The target was a CheW-like domain-containing protein.

Target sequence: MQSTKQAIFKLGDESYGLDIMNINSIEKPVPIEKVANSPANMKGMIWLRGDKLPVYSLRKKFGLEEKQADEDTRFMVTNSNGITIAYEVDKMEEITAFEGEDILDVPPLVKNKDTSYMKAVIKSNDRLFILMEIDGILSEDEQSRIKAMLV

Starting minibinder: HIKTDKEKINEIEVLVFINRPLGEKAANMTSPGQKKERKDLLEQTLGVAKEFYKKALDYYNNAKGEYKPALEKDMRKLEEQLKKYKALYAQ

Structure prediction before any mutation:
């Protein structure tokens, strides 16, 4: 397996990875403008350097209690399914390289529409965490609704 | 390639780990409008956990003795998940 550089971030007590090639920027939170009738996991819209983009809560996606943004909160600005979108995370930790032997496949038995965000699992130093699939985070319904809002 | 006992342990650890987010999501679906979605998610999560337990038990039964404790530990975690999700499903 090929080695990979991952930006590590936290949601609650759990760590996750996202390939650094998928991250356009990491930003401190700015005020979020609420939008009526948005997807449940979308927090609203923000302005970054003259561009308006949606903010999506990964805590909500994973069924975690909402948390008020604090000094550690970050927005990971990405392109997900052709949509420029910010994913709100509790904290950015570090960029770490992982070797192929530490990268474990997601078992076929668990693969479905609700686990499409799982690219692989890393087991390193007795820690387990999910490597995110950037194009698997948004459901088809979410993609369609968000794209309609951005027209 | 025939999986080693160590590879089997790693597989089961992953299964226990990835099943948890689904159960936690269901536990937080407390509004009346979410009742059907919550029940459907719990049914899926229970079904998956049961299949994981069957696989873990098969691995345990065929593992060298030195690897049995690690598999047993994960089987206990799956049992706890099953108990929790069954209780939530009954609500």
């Amino acid at each position: 397996m090929q080695s990979t550089k991952q930006a590590i971030f936290k949601l609650g007590d759990e760590s996750y990875g996202l390939d650094i090639m998928n991250i356009n920027s990491i930003e401190k939170p700015v005020p979020i403008e609420k939008v009526a009738n948005s997807p449940a996991n979308m927090k609203g819209m923000i302005w970054l350097r003259g561009d308006k983009l949606p903010v999506y809560s990964l805590r909500k996606k994973f069924g975690l209690e909402e948390k008020q943004a604090d000094e550690d909160t970050r927005f990971m600005v990405t392109n997900s399914n052709g949509i420029t979108i910010a994913y709100e995370v509790d904290k950015m930790e570090e960029i770490t390289a992982f070797e192929g032997e530490d990268i474990l496949d997601v078992p076929p038995l668990v693969k479905n529409k609700d686990t499409s965000y799982m690219k692989a699992v890393i087991k390193s130093n007795d820690r387990l965490f999910i490597l995110m699939e950037i194009d698997g985070i948004l459901s088809e319904d979410e993609q369609s609704r968000i794209k309609a809002m951005l027209v | 390639h025939i999986k080693t006992d160590k590879e089997k342990i790693n597989e089961i650890e992953v299964l226990v780990f990835i099943n948890r987010p689904l159960g936690e999501k269901a536990a937080n679906m407390t509004s009346p409008g979410q009742k059907k979605e919550r029940k459907d998610l719990l049914e899926q999560t229970l079904g998956v956990a049961k299949e994981f337990y069957k696989k873990a038990l098969d691995y345990y039964n065929n593992a060298k003795g030195e690897y049995k404790p690690a598999l047993e530990k994960d089987m206990r975690k799956l049992e706890e998940q099953l108990k929790k999700y069954k209780a939530l499903y009954a609500q």

Every structure and outcome here was predicted, with no affinity measurement behind it.

## Variant 1: E13K

Let's begin on the binder's first helix, where E13 formed a salt bridge with the target's K123. E13K reversed its charge, and the prediction read: probably a neutral change.

The lysine only grazed target L128. Binder N10 traded its hydrogen bond to K123 for simple packing, and binder V14 lost target L104. The salt bridge was apparently dispensable here. The starting design remained our reference, meaning the best design so far.

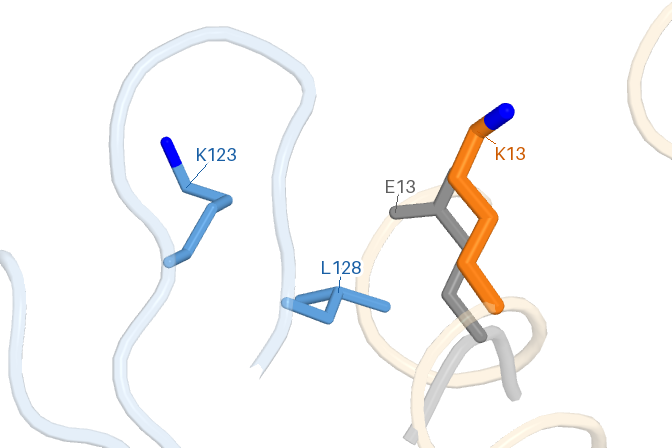
E13K beside target K123 and L128, with the old side chain gray, the new one orange and target residues blue. Throughout, dashed lines are the polar contacts of just the one model drawn; the description keeps to bonds found in a majority of the models.

## Variant 2: N28H

Further along that helix, N28 lay against the target's loop residue G63 and hydrogen-bonded to its backbone. Upon replacement with histidine, the complex was predicted to form about as readily.

Histidine preserved both interactions, which may explain the tie, while binder I18 picked up target V106. The reference kept its asparagine.

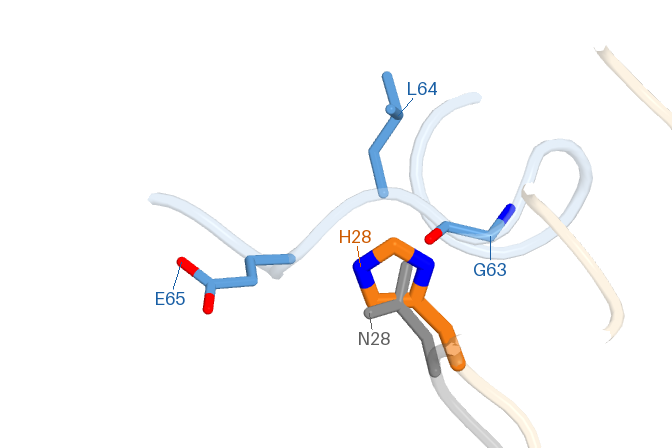
N28H with target G63, L64 and E65.

## Variant 3: F52M

On the binder's second helix, F52 rested on the target's loop residues L109 and V110. Consider F52M, which greatly improved predicted binding and became the reference.

The methionine itself hardly reached L109. On the first helix, however, N10, E13 and L15 gained packing against target L104, L128 and L109, respectively, although K25 and N28 stopped packing against target G63. Perhaps the rigid ring had crowded the loop, and a slimmer side chain let the first helix settle.

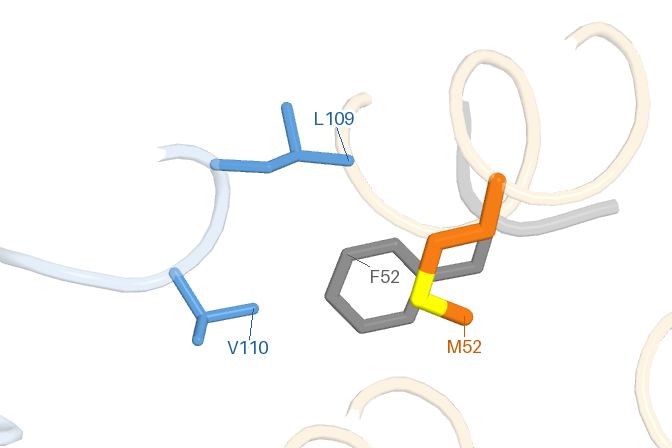
F52M next to target L109 and V110.

## Variant 4: V14T

Back on the first helix, V14 nestled among target L104, P107 and V121. The outcome of replacing it with threonine was a predicted loss of binding.

Threonine held P107 and V121 but lost L104, and binder I18 lost target V106. Threonine has nearly the shape of valine, so the likely cost was putting a hydroxyl into a hydrophobic patch. Valine stayed.

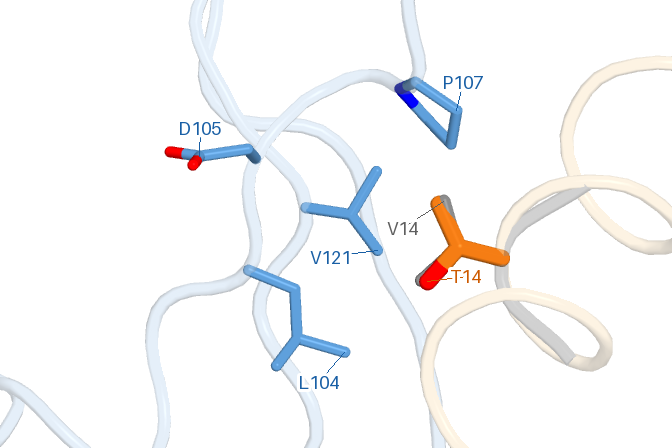
V14T among target L104, D105, P107 and V121.

## Variant 5: P21L

P21, also in the first helix, had no lasting contact with the target. The P21L variant bound far better in the prediction and took over as the reference.

Leucine packed against E14 and I130 on the target's strands. Proline lacks the backbone hydrogen that helical hydrogen bonding needs, so the replacement plausibly steadied the helix as well as covering more of the target.

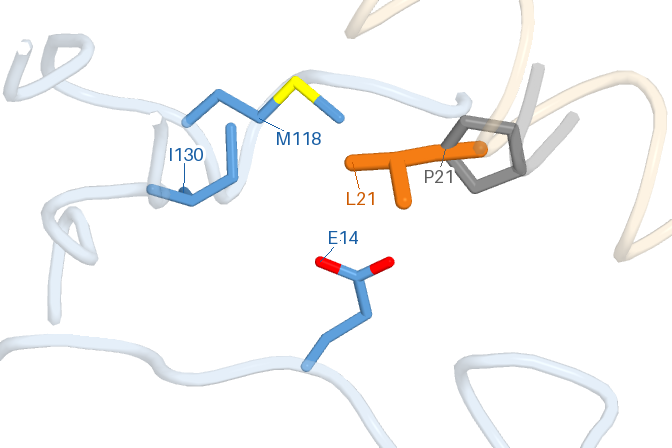
P21L with target E14, M118 and I130.

## Variant 6: F17R and I18M

Here two first-helix neighbours changed together. F17 lay on the target's strand residues V121, L128, F129 and I130, while I18 touched target V106, V110, M118 and V121. The computed verdict on F17R with I18M: probably a far worse binder.

The binder shifted. Arginine met target E14, Y16 and I130 and hydrogen-bonded to the backbone of S15, while methionine added target P107 and I130 to isoleucine's partners. Binder N10 and E13 lost their polar links to target K123. A charge probably suited the ring's hydrophobic site poorly, though methionine may share the blame. Neither replacement was kept.

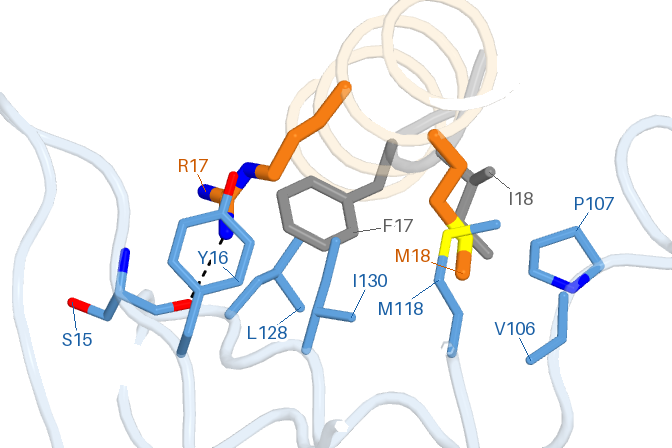
F17R and I18M amid target S15, Y16, V106, P107, M118, L128 and I130.

## Variant 7: R20K and N28V

On the same helix, R20 formed a salt bridge with target E14, and N28 still hydrogen-bonded to the backbone of target G63. Upon replacement with lysine and valine, respectively, the modelled complex formed less readily.

Lysine found no steady partner, and valine merely leaned on G63. A new salt bridge from binder K25 to target D114 apparently did not make up for the lost polar interactions. Either replacement could have been responsible, and the reference stood.

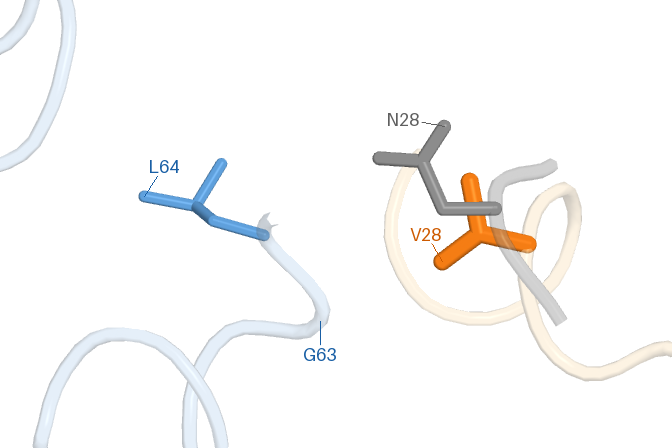
N28V beside target G63 and L64.

## Variant 8: L21D

The reference's L21 packed against target E14 and I130. Now consider L21D, which sharply worsened predicted binding.

Aspartate gave up that packing and put its negative charge near that of E14. Binder I18 also lost target V106, and binder K25 let go of target K61 and F62. Repulsion, on top of lost hydrophobic contact, was the likely cause. Leucine stayed.

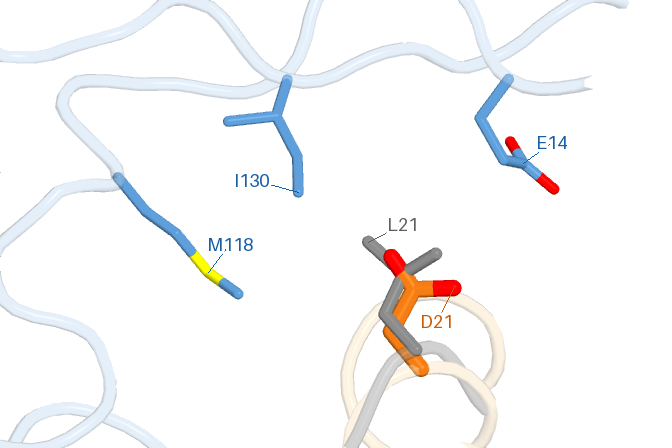
L21D with target E14, M118 and I130.

## Variant 9: E13Y and I18M

In the first helix, E13 packed against target K123 and L128 and formed its salt bridge with K123. Binder I18 sat among target V106, V110, M118 and V121. The outcome of E13Y with I18M was a large loss of predicted binding, and both were dropped.

The binder could not be placed reliably, so there were no contacts to explain the result. I18M had now appeared in two poor variants, but in neither was it alone.

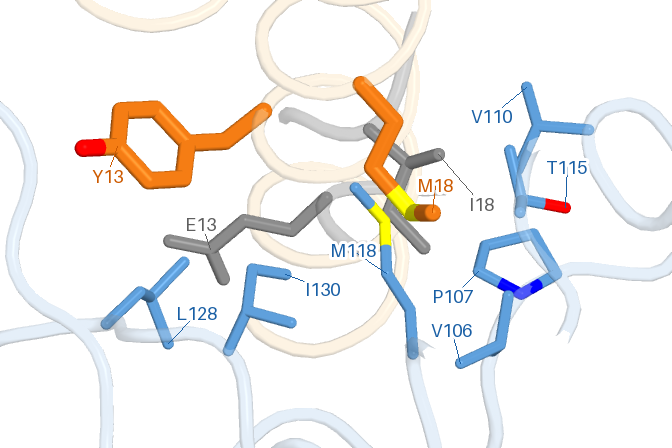
E13Y and I18M with target V106, P107, V110, T115, M118, L128 and I130.

## Variant 10: L21Q and K25I

Binder L21 covered target E14 and I130. One turn along, K25 touched F62 in a target helix and hydrogen-bonded to the backbone of the adjacent K61. The variant carrying L21Q and K25I was predicted to bind worse, and was set aside.

Glutamine retained only I130, and isoleucine only F62. Glutamine is more polar than leucine, and isoleucine's side chain cannot hydrogen-bond, so either could have contributed.

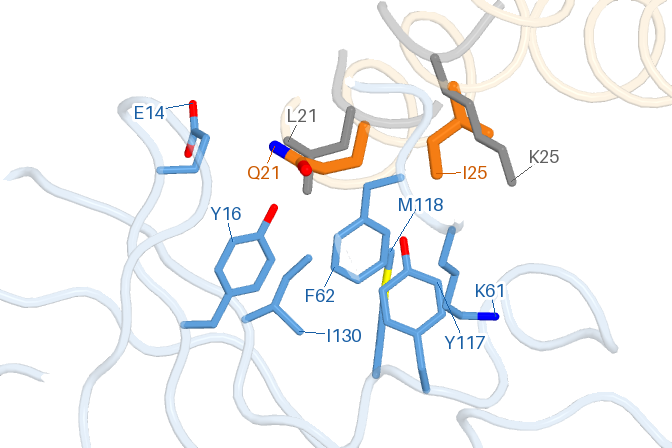
L21Q and K25I near target E14, Y16, K61, F62, Y117, M118 and I130.

## Variant 11: I18Y and N28L

We return to the first helix's I18, among target V106, V110, M118 and V121, and N28, bonded to the backbone of target G63. The prediction for I18Y with N28L: probably a much worse binder.

Tyrosine touched target V110 and T115, while leucine just brushed G63. Binder L15, L21 and L22 lost target V110, E14 and T115, respectively. The ring may have been too large for isoleucine's site, but the hydrogen bond at position 28 vanished at the same time. The reference was unchanged.

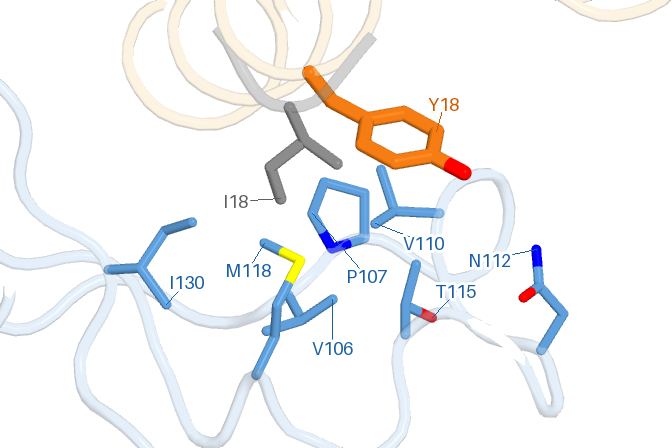
I18Y among target V106, P107, V110, N112, T115, M118 and I130.

## Variant 12: L22P

L22, in the first helix, rested against the target's loop residue T115. Upon replacement with proline, the complex was expected to form less readily.

Proline made no lasting contact, and its neighbour L21 lost target E14 and I130. Binder E24 also came close to the like-charged E14. That spread of effects suggested a distorted helix. The reference kept L22.

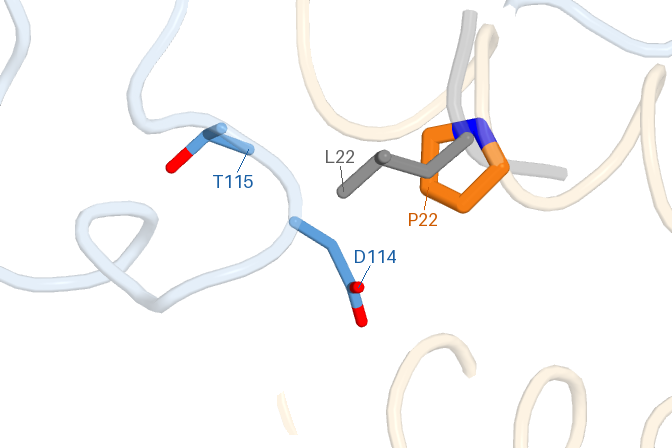
L22P beside target D114 and T115.

## Variant 13: F17W

Recall that binder F17 lay across target V121, L128, F129 and I130. Take F17W, which enlarged the ring and weakened predicted binding.

Tryptophan kept all those partners and even added packing and a hydrogen bond with target E14. But binder V14 lost target L104, and binder I18 lost target V106 and V121. The larger ring seemed to fit at its neighbours' expense, and it was not retained.

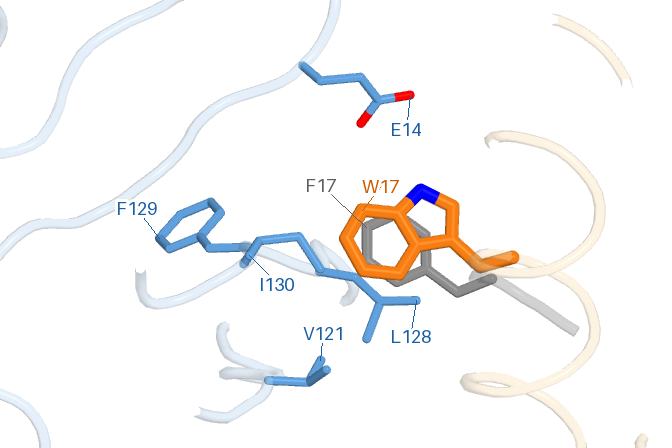
F17W against target E14, V121, L128, F129 and I130.

## Variant 14: F17I

The same phenylalanine, on the same target strands, was next replaced by a smaller, branched side chain. The F17I variant bound far worse, according to the prediction.

Isoleucine reached only target E14 and I130, and the binder shifted. Its K6 gained a salt bridge with target D126, but its N10 and E13 lost their polar links to target K123. Hydrophobicity alone was apparently insufficient without the ring's reach and flat shape. Phenylalanine stayed.

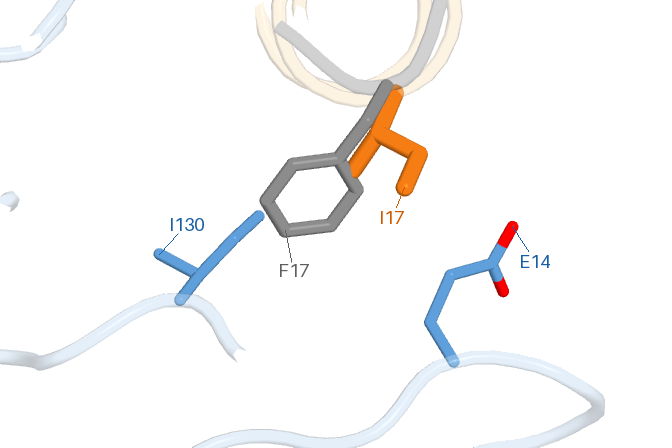
F17I near target E14 and I130, with the old binder laid onto the new pose.

## Variant 15: M52A and K55I

On the second helix, M52 packed against target L109 in the current reference, while K55 had no steady partner on the target. The outcome of M52A with K55I was a gain in predicted binding, and this variant became the reference.

Both new residues only skimmed L109, so the contacts explained little. Alanine favors helices and takes up little room, and isoleucine removed a charge near a hydrophobic loop. Either might have helped.

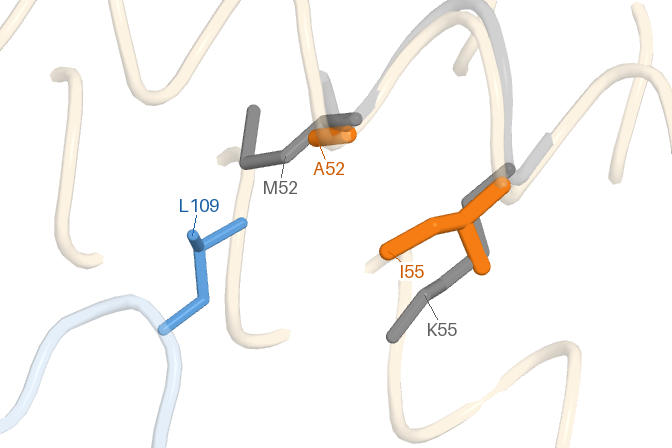
M52A and K55I beside target L109.

## What the target wants

The best design overall was variant 15, which carried P21L, F52A and K55I relative to the start. It was predicted to bind far better than the starting design, with a confidently modelled interface.

Final sequence: HIKTDKEKINEIEVLVFINRLLGEKAANMTSPGQKKERKDLLEQTLGVAKEAYKIALDYYNNAKGEYKPALEKDMRKLEEQLKKYKALYAQ

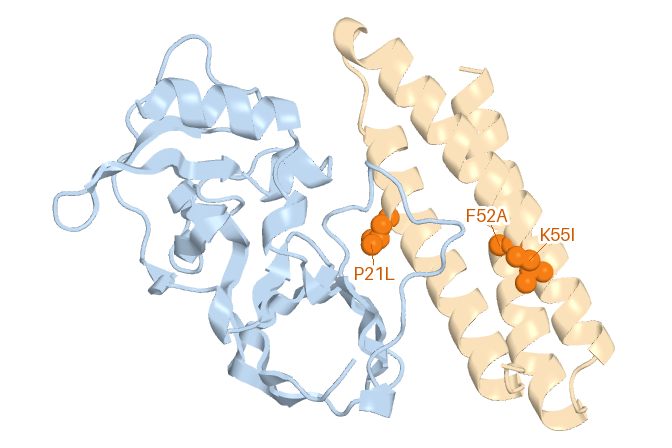
The whole final complex, with the target pale blue, the binder pale orange and side chains that differ from the start as orange spheres.

So what should you take away? The predictions favored a hydrophobic face on the binder's first helix. Phenylalanine at 17 suited the target's strands, valine at 14 suited target L104, P107 and V121, and leucine at 21 covered target E14 and I130. Binder L15, I18 and L22 extended that face onto the target's loops, although L15 was never varied and I18 changed only in pairs.

Around this core, the favored design kept polar links from binder N10 and E13 to target K123, from R20 to target E14, and from K25 and N28 to the target's backbone. Evidence for their individual importance was weaker, since lysine at 13 and histidine at 28 were tolerated. On the second helix, the predictions preferred something smaller than phenylalanine at 52, with alanine there and isoleucine at 55 doing best.

They argued against a polar residue at binder position 14, a larger ring or a nonaromatic residue at 17, a negative charge at 21, and proline at either 21 or 22.